Scientist: What surface does this nanobody cover on its target, a J domain-containing protein from Gammaproteobacteria?

Colleague: A mostly helical face with both charged and nonpolar side chains. All structures and binding effects here are computed, and none has been tested experimentally.

Scientist: The target sequence is MKWRNISSTYKDRIAELSKQLDRDPFSVLGVNASASDEEIRLAYRKRVRAYHPDKQDEFVRLHAQEVVKIVNTAYERICRIRGM

The starting nanobody, numbered sequentially rather than by an antibody scheme, is QVQLQESGGGLVQAGGSLRLSCAASERTSSILYMGWFRQGPGKEREFAAAIDVDFGFTYYADSVKGRFTISRDNDKNTVYLQMNSLKPDDTAVYYCAASKNVTLSRLSNPDEWDYWGQGTQVTVSS

In silico complex, binder last:
Amino acid sequence: MKWRNISSTYKDRIAELSKQLDRDPFSVLGVNASASDEEIRLAYRKRVRAYHPDKQDEFVRLHAQEVVKIVNTAYERICRIRGM
Amino acid sequence: QVQLQESGGGLVQAGGSLRLSCAASERTSSILYMGWFRQGPGKEREFAAAIDVDFGFTYYADSVKGRFTISRDNDKNTVYLQMNSLKPDDTAVYYCAASKNVTLSRLSNPDEWDYWGQGTQVTVSS
Repeated sequence: MKWRNISSTYKDRIAELSKQLDRDPFSVLGVNASASDEEIRLAYRKRVRAYHPDKQDEFVRLHAQEVVKIVNTAYERICRIRGM
Repeated sequence: QVQLQESGGGLVQAGGSLRLSCAASERTSSILYMGWFRQGPGKEREFAAAIDVDFGFTYYADSVKGRFTISRDNDKNTVYLQMNSLKPDDTAVYYCAASKNVTLSRLSNPDEWDYWGQGTQVTVSS
């Protein structure tokens, strides 16, 4: 089954997510800046798990890598801010 | 326990539109994806659409791409399936599903989905 036909809005949604990262890395993880360290870790792990790379389909792998890169960057920035 | 409740099914003429809704009974903070599967007469349950509940990326089976749109309500645990340009071949029971564990590469596999609604019948007449 082919389900990798992501709509023409894929690039736009990635761009929106990247702009969100630049403004507020906490919002990328869907948490408030006042969230506990544990809440931040759980939010991070949830988002990475949804996009775990799979090498069976190159398009799926590349899409997942692009999203996970943004999520990882958000988490890294939060860790520097919070001393985590 | 997450319980899923579908609504919006019915009878419609070919070329018509329907909008399905699926409400989750409680907070879905652990849910990675919500989506829709369908089972036509004499057929296996097949993937139709899914949405990443956090980022809103959407994914479609080839058979519905361009005609169906999955969306979500950010303030509620509700997803929608807008079905346009309906054909008789779209006749099926439509099931809402949710998963805590499915990954992007496995969205089309019904065995990877943890929670299922009861289904809502969509019938498209010629």

What does the binder edit Leu104Gly do?

Colleague: Leu104, in CDR3, rests against the target's Trp3, Tyr51, Val60 and His63, with a backbone hydrogen bond to Ala50. With glycine, the nanobody is predicted to bind far worse. No reliable pose emerges, probably because a nonpolar anchor is gone and the loop is floppier.

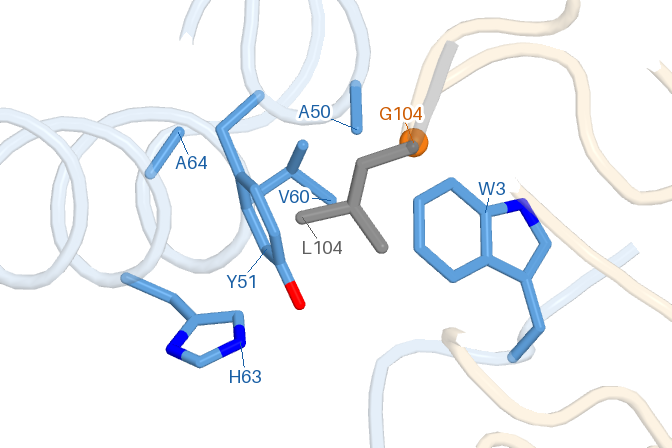
Leu104Gly on the earlier pose near target Tyr51, Val60 and His63, with the old side chain gray, the new orange and target residues blue. In every panel, a dashed line is a polar contact in that particular model; the text follows the consensus of the predictions, so the two can differ.

Scientist: And Leu32Asn with Asp54Glu?

Colleague: In CDR1, Leu32 contacts the target's Lys46, Arg49 and Ala50, while CDR2's Asp54 forms salt bridges with target Lys46 and Arg47. The pair is predicted to destabilize the complex. Asn32 only grazes the target and Glu54 bridges to Arg47 alone, so either lost packing or lost charge pairing could be responsible.

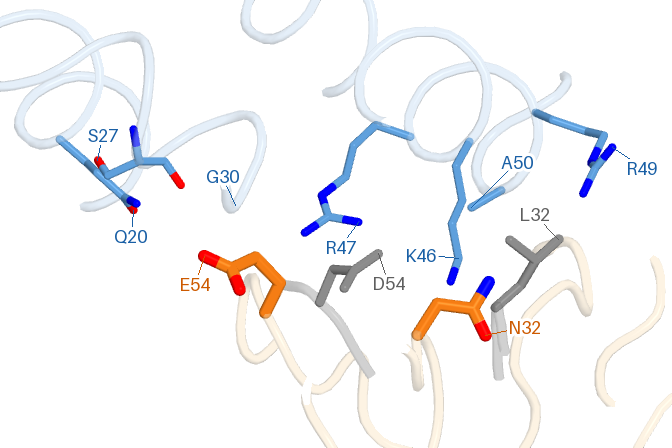
Leu32Asn and Asp54Glu beside target Lys46, Arg47 and Ala50.

Scientist: What about Gly56Asp with Ser105Tyr?

Colleague: CDR2's Gly56 brushes target Arg13, and CDR3's Ser105 hydrogen-bonds to the target's own Asp54. This variant is predicted to bind worse. Asp56 now meets Arg13, but Tyr105 lies against target Asp54 without the hydrogen bond, which may contribute.

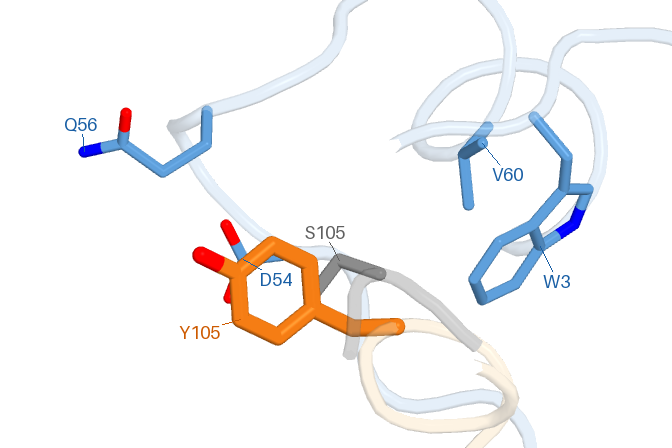
Ser105Tyr near target Trp3, Asp54 and Val60.

Scientist: How does Phe55Val fare?

Colleague: CDR2's Phe55 sits among the target's Leu17, Val28, Arg47, Tyr51, Val67 and Val71. Valine is predicted to destabilize the complex greatly, and no dependable pose remains. It is nonpolar but probably too short to fill this pocket.

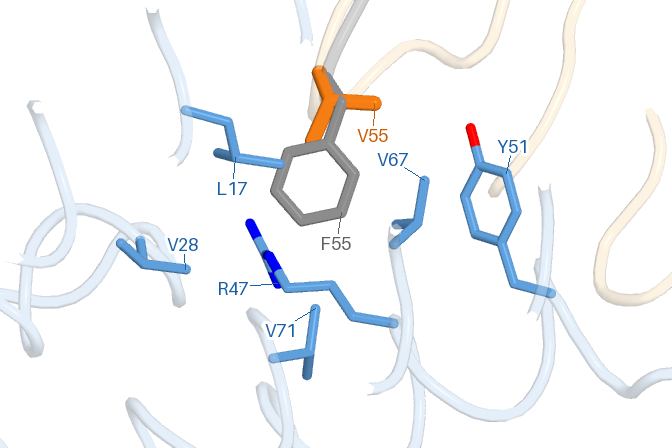
Phe55Val on the earlier pose, among target Leu17, Val28, Tyr51 and Val67.

Scientist: And Val53Leu, nearby in CDR2?

Colleague: Val53 makes only glancing contact with target Lys46. The leucine version is predicted to bind worse. Leu53 finds no stable partner, and CDR1's backbone bonds to Lys46 rearrange, so the extra bulk may disturb neighboring loops.

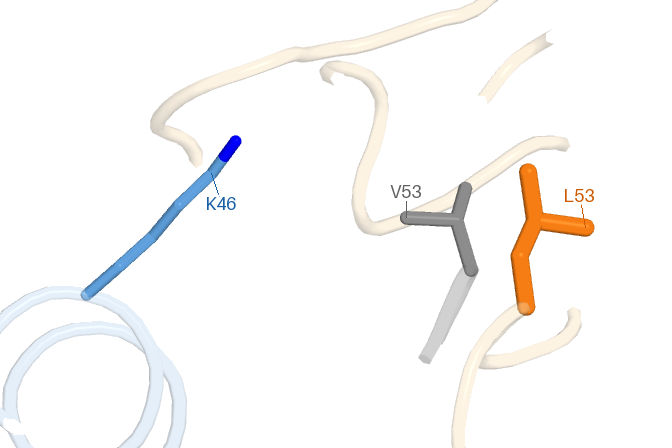
Val53Leu beside target Lys46.

Scientist: What happens with Phe57Trp and Thr103Pro?

Colleague: CDR2's Phe57 lies against target Tyr10, Arg13, Ile14, His63 and Val67, while CDR3's Thr103 skims Arg49, Ala50 and His52. Together the edits are predicted to destabilize the complex severely, leaving no credible pose. Tryptophan may crowd its site, or proline may distort the backbone beside binder Leu104.

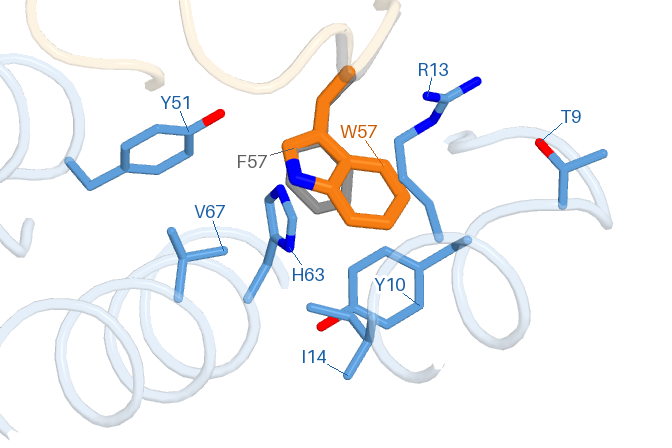
Phe57Trp on the earlier pose near target Tyr10, Arg13, Ile14 and His63.

Scientist: What does Phe55Met do?

Colleague: It replaces the ring in that pocket around target Leu17, Val28 and Tyr51. This nanobody is predicted to bind better and becomes the working design. Met55 keeps phenylalanine's partners except Arg47, and binder Tyr33 gains a hydrogen bond to Tyr51. Methionine probably has the reach valine lacks while fitting more flexibly than a ring.

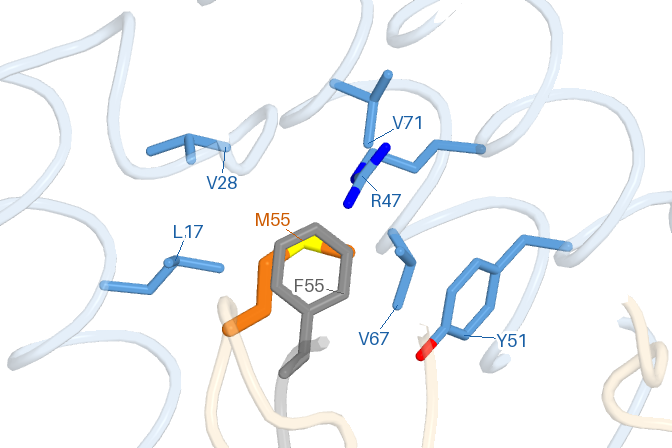
Phe55Met among target Leu17, Val28, Tyr51, Val67 and Val71.

Scientist: From there, what about Leu32Pro with Gly56His?

Colleague: Leu32 now contacts target Lys46 and Arg47, and Gly56 still grazes Arg13. The variant is predicted to bind much worse. Pro32 keeps only Lys46, His56 adds no firm contact, and binder Met55 loses target Val28. Either edit could strain its loop by restricting the backbone.

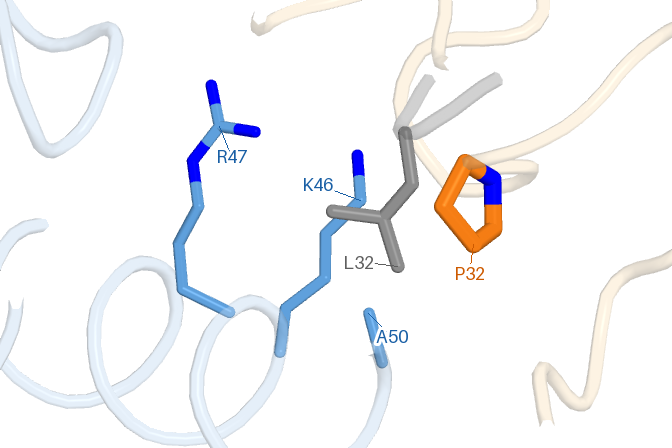
Leu32Pro near target Lys46, Arg47 and Ala50.

Scientist: And Tyr33Asn with Ser105Glu?

Colleague: CDR1's Tyr33 packs against and hydrogen-bonds to target Tyr51, while Ser105 touches target Asp54. This step is predicted to destabilize the complex sharply, with no trustworthy pose. Plausibly the missing ring matters, or glutamate repels that aspartate.

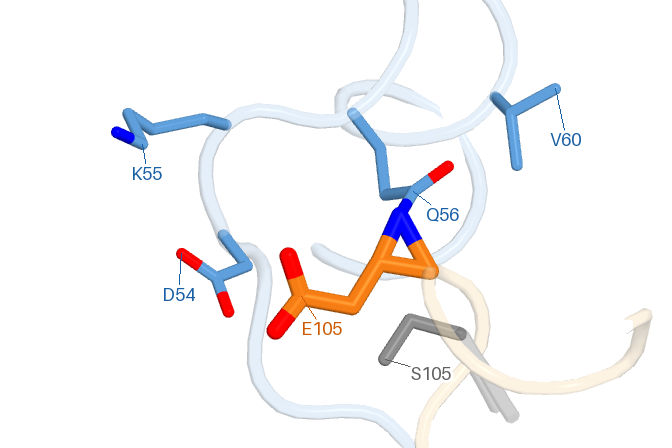
Ser105Glu near target Asp54, Lys55 and Val60.

Scientist: How about Tyr33Asp with Thr58Tyr?

Colleague: Tyr33 again starts against target Tyr51, and CDR2's Thr58 has no lasting target contact. The design is predicted to bind far worse and has no convincing pose. Losing the ring is a common thread with the previous step, though neither isolates it.

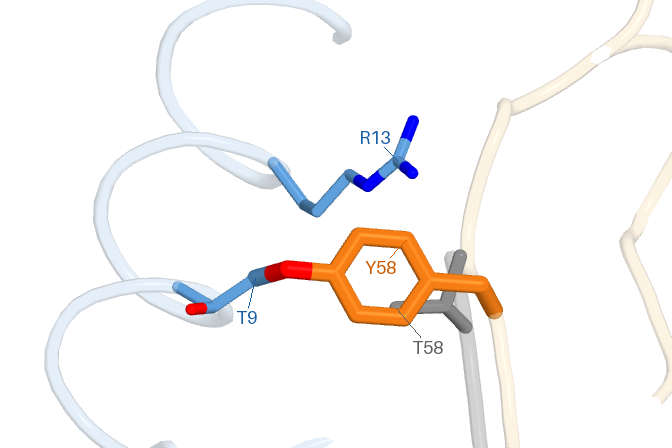
Thr58Tyr near target Thr9 and Arg13.

Scientist: What comes of Thr58Ile with Leu104Trp?

Colleague: Thr58 has no steady partner, while Leu104 contacts target Tyr51, Val60, His63 and Ala64 and bonds to Ala50's backbone. The combination is predicted to destabilize the complex greatly. Yet Trp104 keeps those contacts and Ile58 makes none. Binder Ser105 loses target Asp54, but the contacts hardly explain so large a drop.

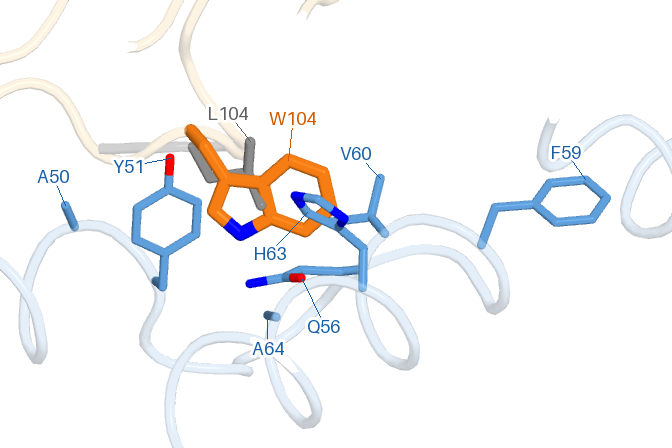
Leu104Trp near target Ala50, Tyr51, Val60 and His63.

Scientist: And Phe57Met with Ser108Arg?

Colleague: Phe57 now touches target Arg13, Ile14, Leu17, His63 and Val67, and CDR3's Ser108 has no regular partner. The pair is predicted to stabilize the complex, so both join the working design. Met57 keeps just Arg13 and Ile14, Arg108 reaches target Met1, and binder Tyr59 gains target Tyr10. A flexible chain may let CDR2 settle better, but the credit can't be divided.

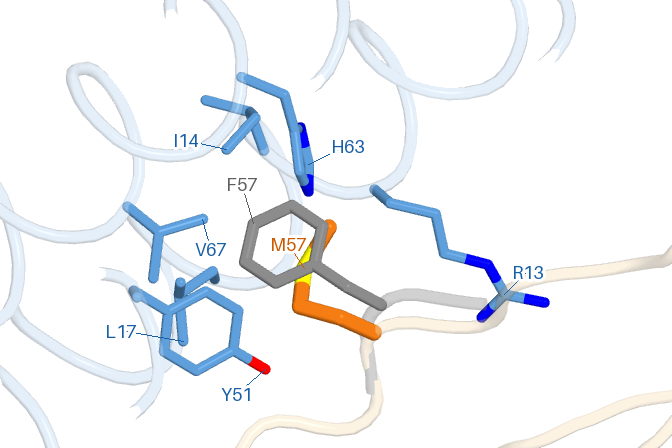
Phe57Met near target Arg13, Ile14 and Leu17.

Scientist: What about Leu32Ala with Ser105Leu?

Colleague: Here Leu32 rests on target Arg47, and Ser105 on target Asp54. The result is predicted to bind much worse, with no reliable pose. Alanine may give up useful packing, or leucine may sit poorly against a carboxylate.

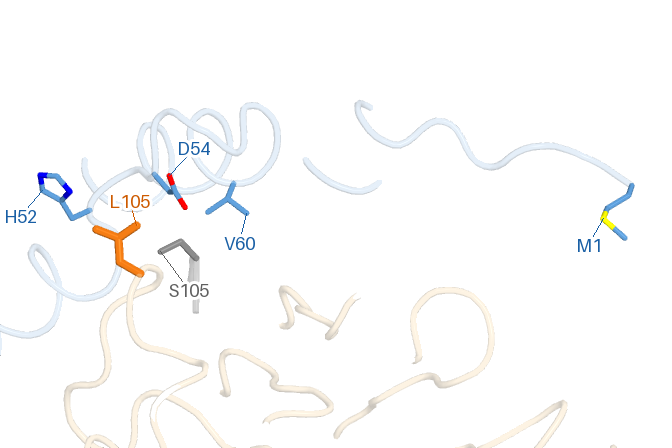
Ser105Leu near target His52, Asp54 and Val60.

Scientist: How do Tyr33Phe and Asn101Thr fare?

Colleague: Tyr33 hydrogen-bonds to target Tyr51, and CDR3's Asn101 brushes Lys46 and Arg49. This variant is predicted to bind better, and the working design takes both edits. Phe33 packs against Tyr51, Thr101 only skims Arg49, and binder Met57 gains target Leu17. The ring may matter more than its hydroxyl, although threonine could contribute.

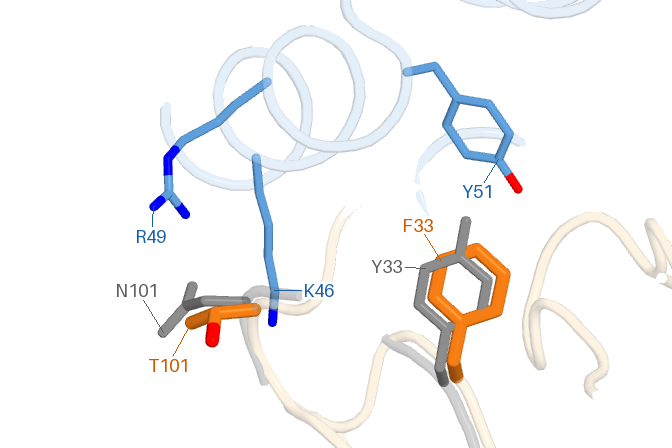
Tyr33Phe and Asn101Thr near target Lys46, Arg49 and Tyr51.

Scientist: And Phe33Tyr with Ser105Gly?

Colleague: Phe33 leans on target Tyr51, and Ser105 on target Asp54. The edits are predicted to destabilize the complex greatly. The pose shifts, Tyr33 hydrogen-bonds to target Ala50's backbone, and Gly105 merely grazes Val60. Since earlier working designs tolerate Tyr33, losing the serine is a plausible contributor.

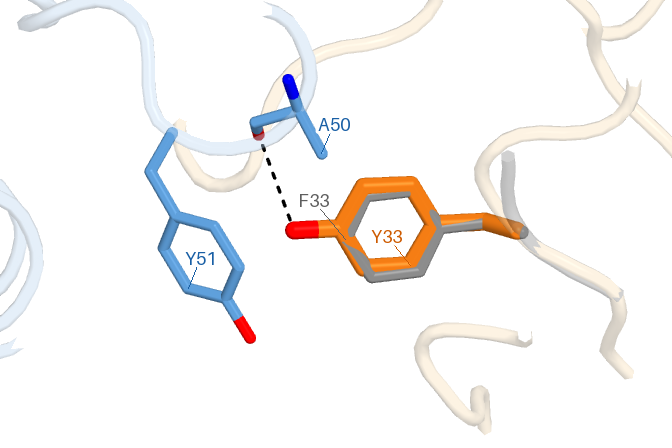
Phe33Tyr near target Ala50 and Tyr51, with the old binder laid onto the new pose.

Scientist: What does Leu32Ile with Met57Trp do?

Colleague: Leu32 touches target Lys46, and Met57 touches Arg13, Ile14 and Leu17. The nanobody is predicted to bind far worse. In a shifted pose, Ile32 meets target Lys46, Arg49 and Ala50, Trp57 meets Arg13, Tyr51 and Val67, and binder Met55 loses target Val28. Tryptophan's bulk may displace CDR2, though both steps containing Trp57 include another edit.

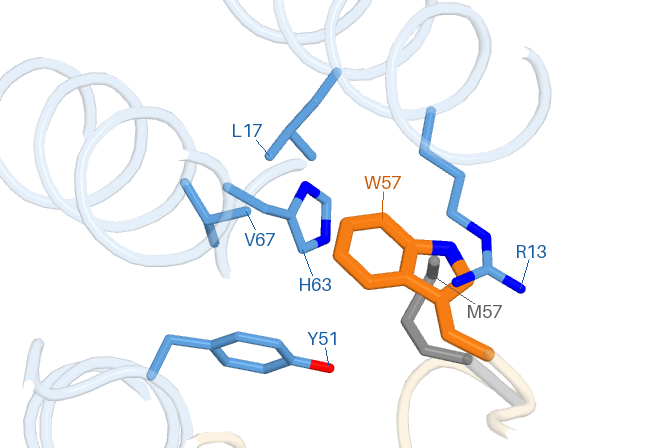
Met57Trp near target Arg13, Leu17 and Tyr51, with the old binder laid onto the new pose.

Scientist: Which design comes out best overall?

Colleague: The one carrying Tyr33Phe, Phe55Met, Phe57Met, Asn101Thr and Ser108Arg. It is predicted to bind far better than the start, with a confidently modeled interface, although Arg108's contact with target Met1 does not persist.

Its sequence is QVQLQESGGGLVQAGGSLRLSCAASERTSSILFMGWFRQGPGKEREFAAAIDVDMGMTYYADSVKGRFTISRDNDKNTVYLQMNSLKPDDTAVYYCAASKTVTLSRLRNPDEWDYWGQGTQVTVSS

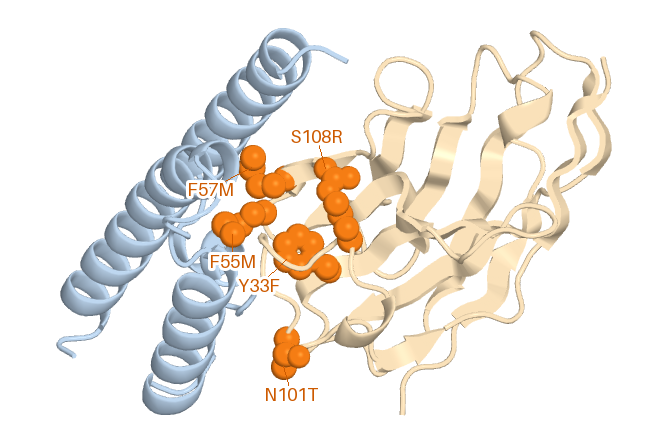
The final complex, with the target pale blue, the binder pale orange and side chains that differ from the start as orange spheres.

Scientist: So what does this target want from a binder?

Colleague: The predictions favor nonpolar side chains of the right size around target Tyr51. The clearest cases are a long, flexible methionine at binder position 55, reaching target Leu17, Val28, Val67 and Val71, and leucine at 104, against target Tyr51, Val60 and Ala64. Paired edits also support an aromatic ring at 33 and methionine at 57.

Around that core, the favored design keeps binder Asp52 hydrogen-bonded to target Tyr51, binder Tyr59 to target His63, and binder Asp54 salt-bridged to target Arg47. Binder Leu32 stays against target Lys46, and the small, polar Ser105 against target Asp54.

The predictions argue against valine at 55, glycine at 104 and leucine at 53. More tentatively, since these edits come in pairs, they disfavor tryptophan at 57 or 104, small polar residues at 33, and replacing Leu32 or Ser105.